# Designing a minibinder against CcmA

The surface this binder covers is a patch of strands and loops toward the C-terminal end of the target, the cell-shape protein CcmA from Sediminispirochaeta. The binder is a 91-residue miniprotein that meets it mainly through strands of its own. Nothing here is measured in a lab: every structure and outcome is computed.

Target sequence: MARQQNKRKASATATTLGPQTVLKGILRFSDSLTIKGVFDGEIEASGHLVVEKGSRVKADIKVSSAVVSGSVTGNILAEEKLEMDSNGQVFGNVRTRRLRIADGVLFEGTCEMIKDPSGVDVFSTRGEKLKKTVTSV

Starting binder: DYDDKLIGYIQIEDKKGDKISTINIKIYKDKNGKIYIEIDLESGIPFTFKMKMFKDSDGNSLLLLEDKNGKPIEIIKPKDSNEIKTIKIYQ

Predicted structure:
């Protein structure tokens, strides 16, 4: 309670998390991002996430692809591919089109194999009402 | 593109025996000798299973798959020949 955390919202400009800081919040990026430290919160991006050996991430994650060599607790949606590399430890539920697991990984959770990324079209917009009448071809 | 080998698959059927989904389990070794297990949906609708991967006391990696009720899912292994055999696996 009395401890002030170095709480700040990291943006796409952050490239690493120091091992001495605990960051909480929402991390968003569109390029590749590597996490080397401790993060708690949510990660949402259209890009590639690397969770390095020694890192600890407690988060719900939605990315295009990810490589996990550190520790992740939480749910991971990696729409195209999730790779758990040696030393990776993942505890939680995973949804991905392709799951690749190296020898030496620790994993426990559920796994949902998907064919298409869930629900997001390139042109998905707020609810434009479609006029579906019998007069159309 | 790279050398992957199908080492097993899970075939899910409904109660009438109709195939719902097929999940492939592949193993391959990259050029550095690192071994991977790759799992993907070969056909059908998405399917969720419990999975645990860990090392036993001898250092061997073990992969355990269970349905949502905790019942073990058997992985159907193709023979070392070219023949592939399909076996029912409960949801």
């Amino acid at each position: 309670m009395a401890r002030q955390q170095n709480k700040r919202k990291a943006s796409a400009t952050a490239t690493t998390l120091g091992p001495q800081t605990v960051l909480k919040g929402i991390l968003r990026f569109s390029d590749s991002l590597t996490i080397k430290g401790v993060f708690d919160g949510e990660i949402e991006a259209s890009g590639h996430l690397v969770v390095e050996k020694g890192s600890r991430v407690k988060a719900d994650i939605k990315v295009s692809s990810a490589v996990v060599s550190g520790s992740v607790t939480g749910n991971i949606l990696a729409e195209e591919k999730l790779e758990m590399d040696s030393n990776g430890q993942v505890f939680g539920n995973v949804r991905t089109r392709r799951l690749r697991i190296a020898d030496g990984v620790l994993f426990e959770g559920t796994c949902e194999m998907i064919k298409d990324p869930s629900g997001v079209d390139v042109f998905s917009t707020r609810g434009e009402k479609l006029k579906k009448t019998v007069t159309s071809v | 593109d790279y050398d992957d080998k199908l080492i097993g698959y899970i075939q899910i059927e409904d109660k009438k025996g109709d195939k719902i989904s097929t999940i492939n389990i592949k193993i391959y070794k990259d050029k550095n000798g690192k071994i991977y297990i790759e799992i993907d949906l070969e056909s059908g609708i998405p399917f969720t299973f419990k999975m645990k991967m860990f090392k036993d006391s001898d250092g061997n990696s073990l992969l355990l798959l269970e349905d949502k009720n905790g019942k073990p899912i058997e992985i159907i292994k193709p023979k070392d020949s070219n023949e592939i055999k399909t076996i029912k696996i409960y949801q």

Each variant is made from, and compared with, the current lead, the best design so far.

## Y to D at position 28, P to W at position 46

Problem: Would these substitutions leave predicted binding unaffected?

Solution: No, it drops sharply. In strand 2, D28 trades tyrosine's packing against target R100 for a salt bridge. In a loop, W46 keeps proline's contacts with target E112 and I114 and also reaches R126 and G127. Binder E38 stops packing against target R98. Added contacts evidently guarantee nothing, and neither substitution can be blamed alone.

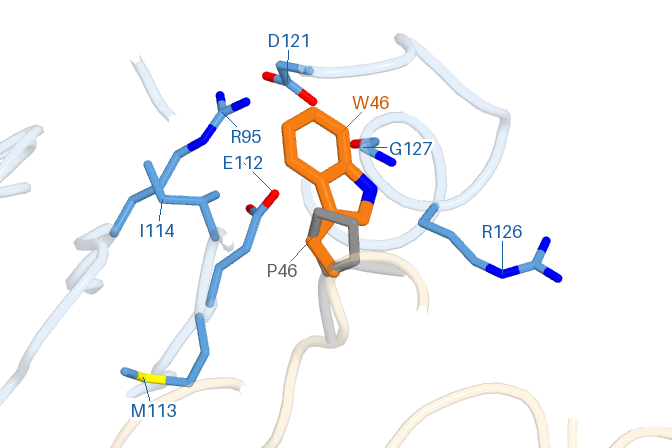
P to W at position 46 near target E112, I114, R126 and G127, with the old side chain gray, the new one orange and target residues blue. The close-ups each come from a single predicted structure, whose polar contacts are dashed; the text counts only contacts that most of the models share.

## I to Y at position 39

Problem: True or false: this substitution strengthens predicted binding.

Solution: False; it weakens. Like isoleucine, Y39 in strand 3 makes a backbone hydrogen bond with target L99 and rests against L99 and M113. The unchanged contacts leave the loss unexplained, though a large ring with a hydroxyl may fit this greasy spot poorly.

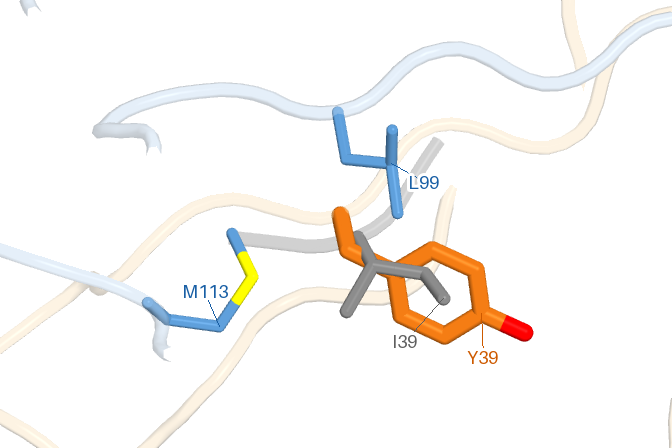
I to Y at position 39, beside target L99 and M113.

## L to D at position 41

Problem: How should this variant rank against the current lead in predicted binding?

Solution: Below it. L41, in strand 3, lies against target M113, I114 and K115, whereas D41 only grazes these and R97. Binder Y28 also loses target R100, and binder P46 loses target I114. A short, charged side chain probably cannot replace leucine's nonpolar surface.

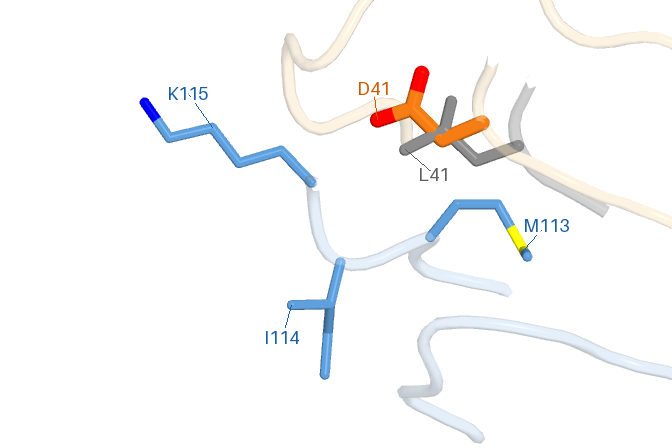
L to D at position 41, beside target M113, I114 and K115.

## Y to S at position 28

Problem: Is it true that this substitution leaves predicted binding unaffected?

Solution: Yes, essentially. Serine gives up the ring's contact with target R100, and binder E38 again stops packing against target R98. Both contacts seem dispensable, so losing them is unlikely to explain the earlier double substitution's result.

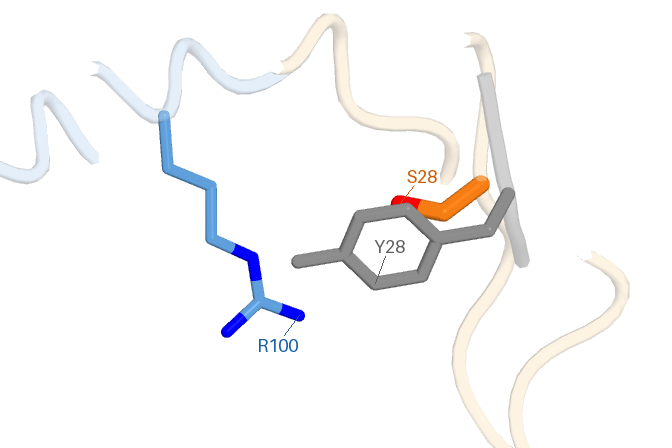
Y to S at position 28, beside target R100.

## E to H at position 38, M to E at position 51

Problem: True or false: this pair improves predicted binding.

Solution: False; it becomes far weaker, and the complex cannot be modelled reliably. In the lead, binder E38 forms salt bridges with target R98 and R100, while binder M51, in strand 4, nestles against target L99, I101 and F107. Removing a complementary charge or putting one among hydrophobic residues could each be costly.

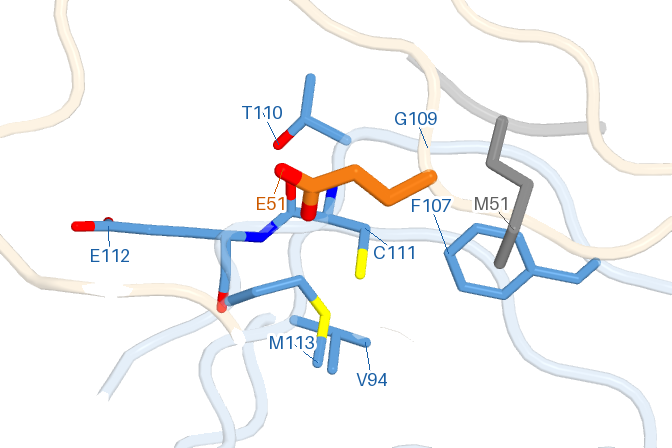
M to E at position 51, overlaid on the earlier pose near target F107, G109 and C111.

## I to D at position 37, F to I at position 47

Problem: Where does this variant stand against the current lead in predicted binding?

Solution: Below it. D37 keeps strand 3's backbone hydrogen bond with target I101, but I47 loses strand 4's with target M113, and binder L41 also slips off M113. New contacts elsewhere, with target E83, E108 and T110, do not compensate. Loosening around M113 may matter, but the substitutions' effects cannot be separated.

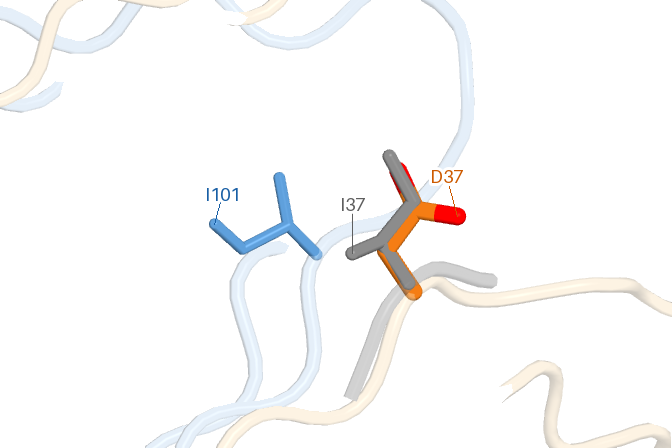
I to D at position 37, beside target I101.

## I to K at position 35, N to D at position 60

Problem: Would these substitutions leave predicted binding unchanged?

Solution: No, it rises, and this variant becomes the current lead. The contacts do not explain why. In strand 3, K35 merely brushes target A102 and D103, where isoleucine made a backbone hydrogen bond with D103. Position 60, in strand 5, has no lasting target contact before or after. Both substitutions carry forward, with the credit undivided.

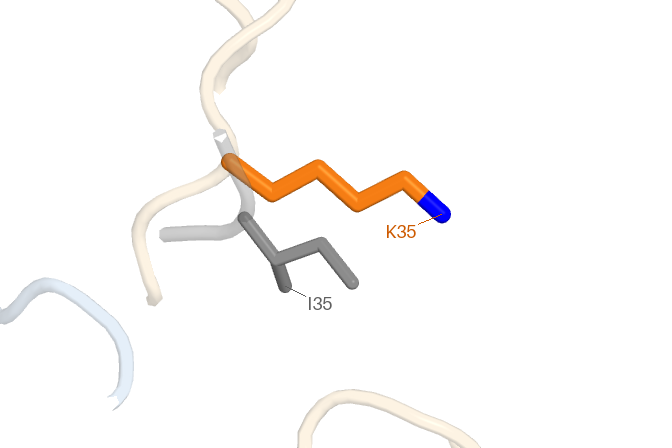
I to K at position 35, with no target residue near enough to draw.

## I to P at position 39, D to S at position 40

Problem: True or false: this pair strengthens predicted binding.

Solution: False; it falls steeply. P39 still touches target L99 and M113 but loses the backbone hydrogen bond with L99. Proline lacks an amide hydrogen and suits strand pairing poorly, making it a plausible cause. However, S40 also gives up aspartate's contact with target R98, and binder K34 loses its salt bridge with target D85.

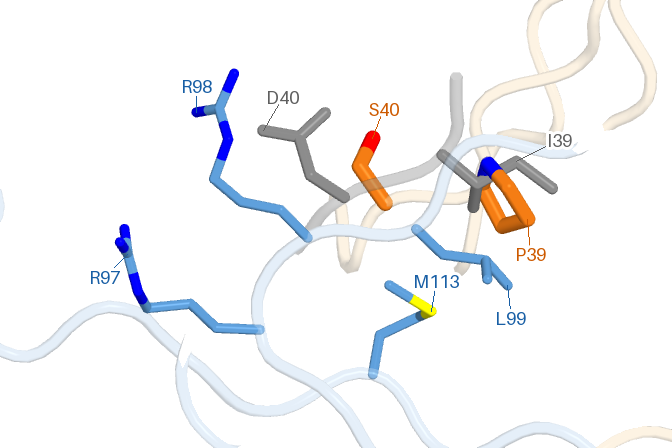
I to P at position 39 and D to S at position 40, near target R97, R98, L99 and M113.

## F to Y at position 49

Problem: How does this variant rank against the current lead in predicted binding?

Solution: Level with it, so F49 stays. Tyrosine keeps strand 4's backbone hydrogen bond and packing with target C111, though it no longer leans on M113. Either aromatic ring appears to serve.

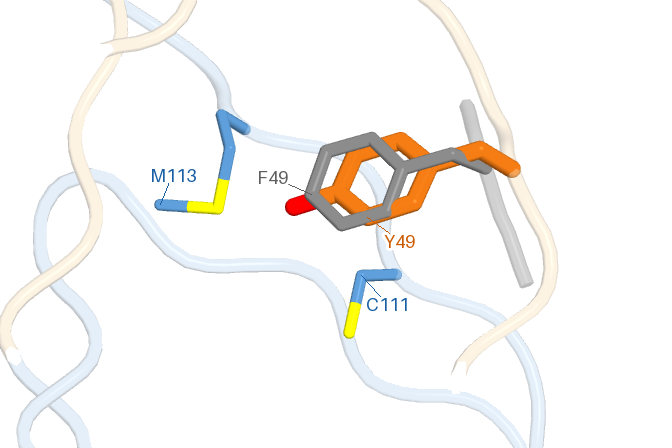
F to Y at position 49, beside target C111 and M113.

## L to M at position 41

Problem: Is it true that this substitution leaves predicted binding unaffected?

Solution: Yes, essentially, and L41 stays. Methionine covers target M113, I114 and K115 just as leucine does. Together with the aspartate result, this suggests that nonpolar bulk matters here more than exact shape.

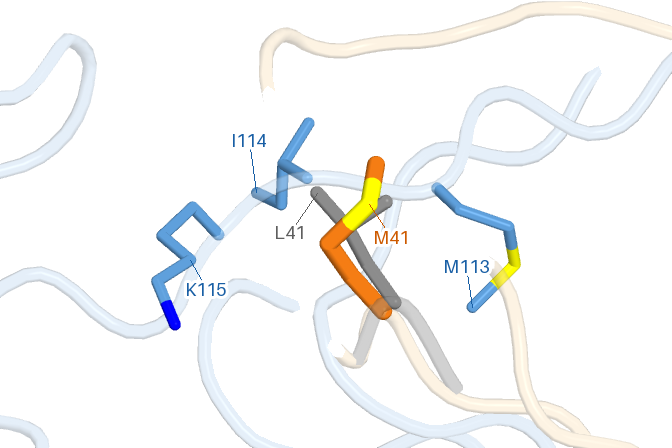
L to M at position 41, beside target M113, I114 and K115.

## M to Y at position 51

Problem: True or false: this substitution improves predicted binding.

Solution: False; it weakens greatly. Y51 still contacts target I101, F107 and C111, but the backbone hydrogen bond with target G109 disappears, as does the one between binder M53 and target F107. The rigid ring probably pries the strands apart where flexible methionine fits.

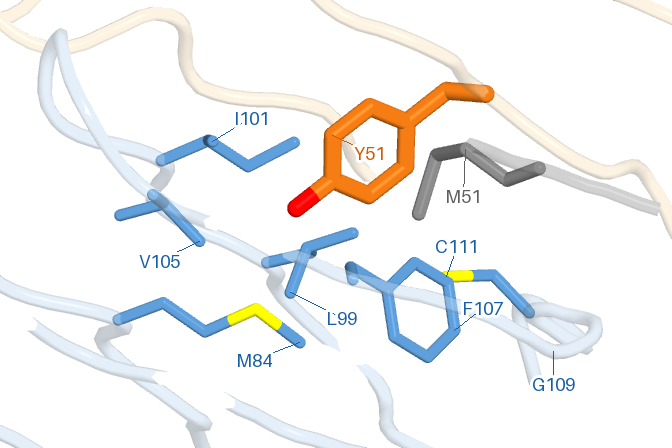
M to Y at position 51, among target L99, I101, F107, G109 and C111.

## I to Y at position 39, S to N at position 61

Problem: How should this variant rank against the current lead in predicted binding?

Solution: Far below it. Y39 keeps isoleucine's contacts, but binder L41 loses target M113. In strand 5, N61 retains serine's hydrogen bond to target D103 but not the one to the backbone of G104. Tyrosine alone was unfavorable in an earlier lead; asparagine may add to the cost, but is not tested separately.

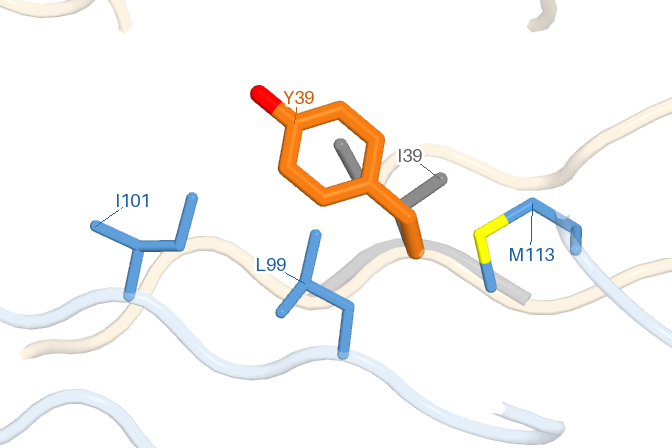
I to Y at position 39, beside target L99, I101 and M113.

## I to D at position 39

Problem: Would this substitution leave predicted binding unaffected?

Solution: No, it drops sharply, and no dependable binding arrangement emerges. Aspartate would put a charge where isoleucine meets target L99 and M113. Taken with tyrosine and proline, this suggests the position needs a moderately sized hydrophobic residue that suits a strand.

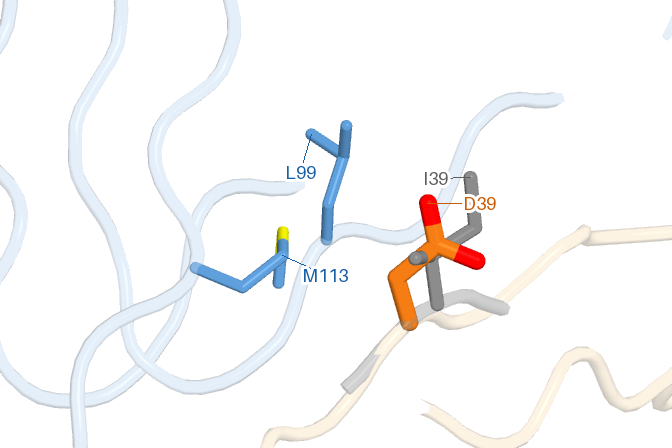
I to D at position 39, overlaid on the earlier pose beside target L99 and M113.

## K to E at position 31, T to H at position 48

Problem: True or false: this pair strengthens predicted binding.

Solution: False; it is essentially unchanged, and neither substitution is kept. Loop position 31 stays clear of the target with either charge, and H48 in strand 4 rests against target E112 as threonine does. Both positions appear tolerant.

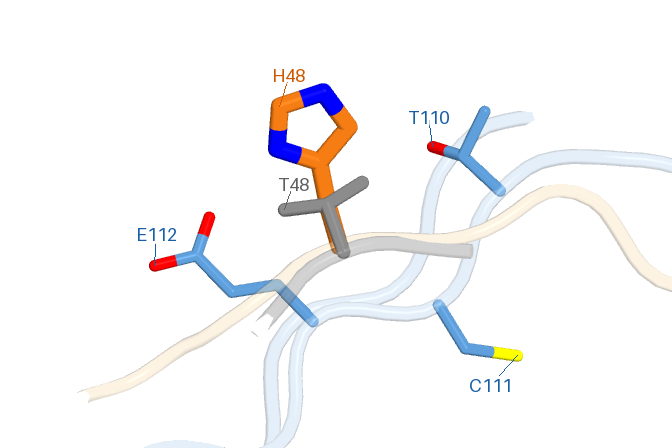
T to H at position 48, beside target T110, C111 and E112.

## L to N at position 63

Problem: Where does this variant stand against the current lead in predicted binding?

Solution: Below it. Neither residue at this strand 5 position makes lasting contact with the target, although binder D1 loses a salt bridge with target R100. The effect may be indirect, with leucine supporting the binder's own fold.

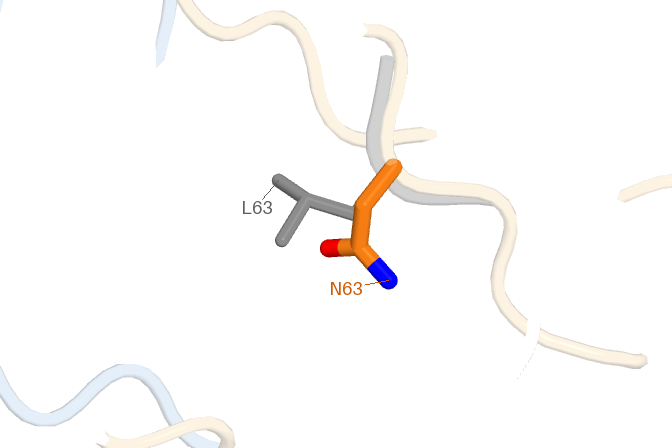
L to N at position 63, with no target residue near enough to draw.

## F to L at position 47, F to E at position 49

Problem: Is it true that these substitutions leave predicted binding unaffected?

Solution: No, it falls steeply, and the binder's placement becomes uncertain. In the lead, binder F47 and F49 make backbone hydrogen bonds with target M113 and C111, and F49 packs against both. A charge on that nonpolar patch is a likely problem, but leucine may contribute.

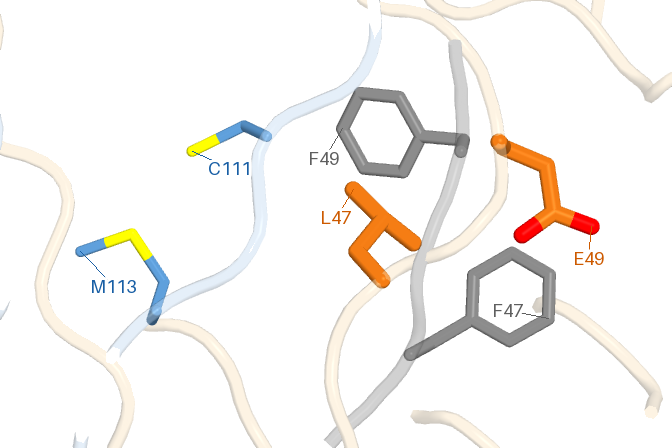
F to L at position 47 and F to E at position 49, near target C111 and M113.

## M to Y at position 53

Problem: True or false: this substitution strengthens predicted binding.

Solution: True, and this variant becomes the current lead. Y53, in strand 4, keeps methionine's packing against target I101 and V105 and its backbone hydrogen bond with F107. Binder T48 gains a hydrogen bond to target E112. The ring may cover the nonpolar surface better, apparently finding room that position 51 lacks.

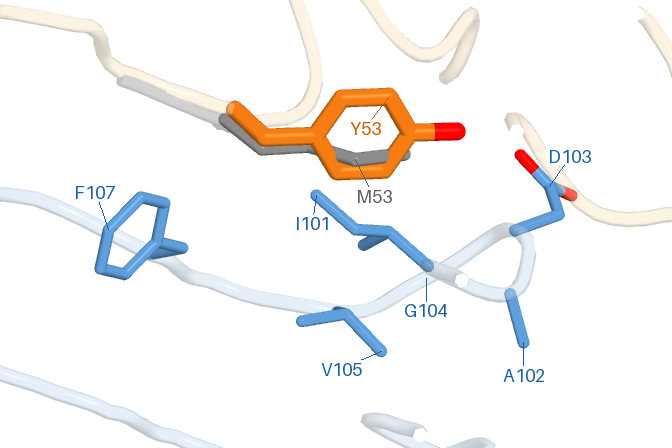
M to Y at position 53, beside target I101, V105 and F107.

## K to L at position 50

Problem: How should this variant rank against the current lead in predicted binding?

Solution: Level with it, so K50 stays. In strand 4, leucine settles against target T110, which lysine only skims, while binder K52 loses its salt bridge with target E108. The changes may offset each other, or both may be minor.

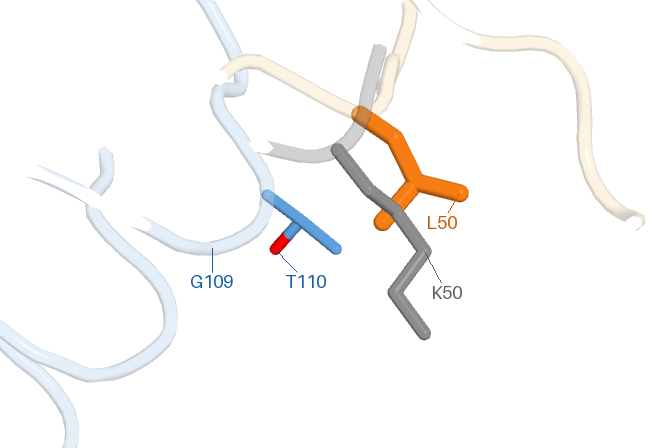
K to L at position 50, beside target G109 and T110.

## What this target wants from a binder

The best design overall carries I to K at position 35, M to Y at position 53 and N to D at position 60. It is predicted to bind far better than the starting binder, with a confidently modelled interface.

Final binder: DYDDKLIGYIQIEDKKGDKISTINIKIYKDKNGKKYIEIDLESGIPFTFKMKYFKDSDGDSLLLLEDKNGKPIEIIKPKDSNEIKTIKIYQ

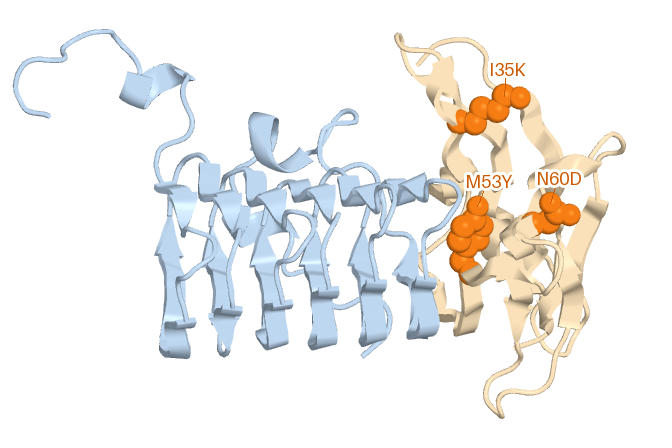
The final complex, with the target pale blue, the binder pale orange and the substituted side chains as orange spheres.

The predictions favor backbone pairing along two target strands: binder I37 and I39 with target I101 and L99, and binder F49, M51 and Y53 with target C111, G109 and F107.

They also favor nonpolar side chains sized to each spot: isoleucine at binder position 39, leucine or methionine at 41, an aromatic ring at 49, flexible methionine at 51 and tyrosine at 53. Binder E38 complements target R98 and R100, and binder S61 hydrogen bonds to target D103 and G104, though neither is tested alone. K35 and D60 help as a pair for unclear reasons, while positions 28, 31, 48 and 50 show some tolerance.

The predictions argue against aspartate at binder positions 39 and 41, tyrosine at 39 and 51, and asparagine at 63. Paired substitutions also cast suspicion on proline at 39, glutamate at 49 or 51, and replacing F47.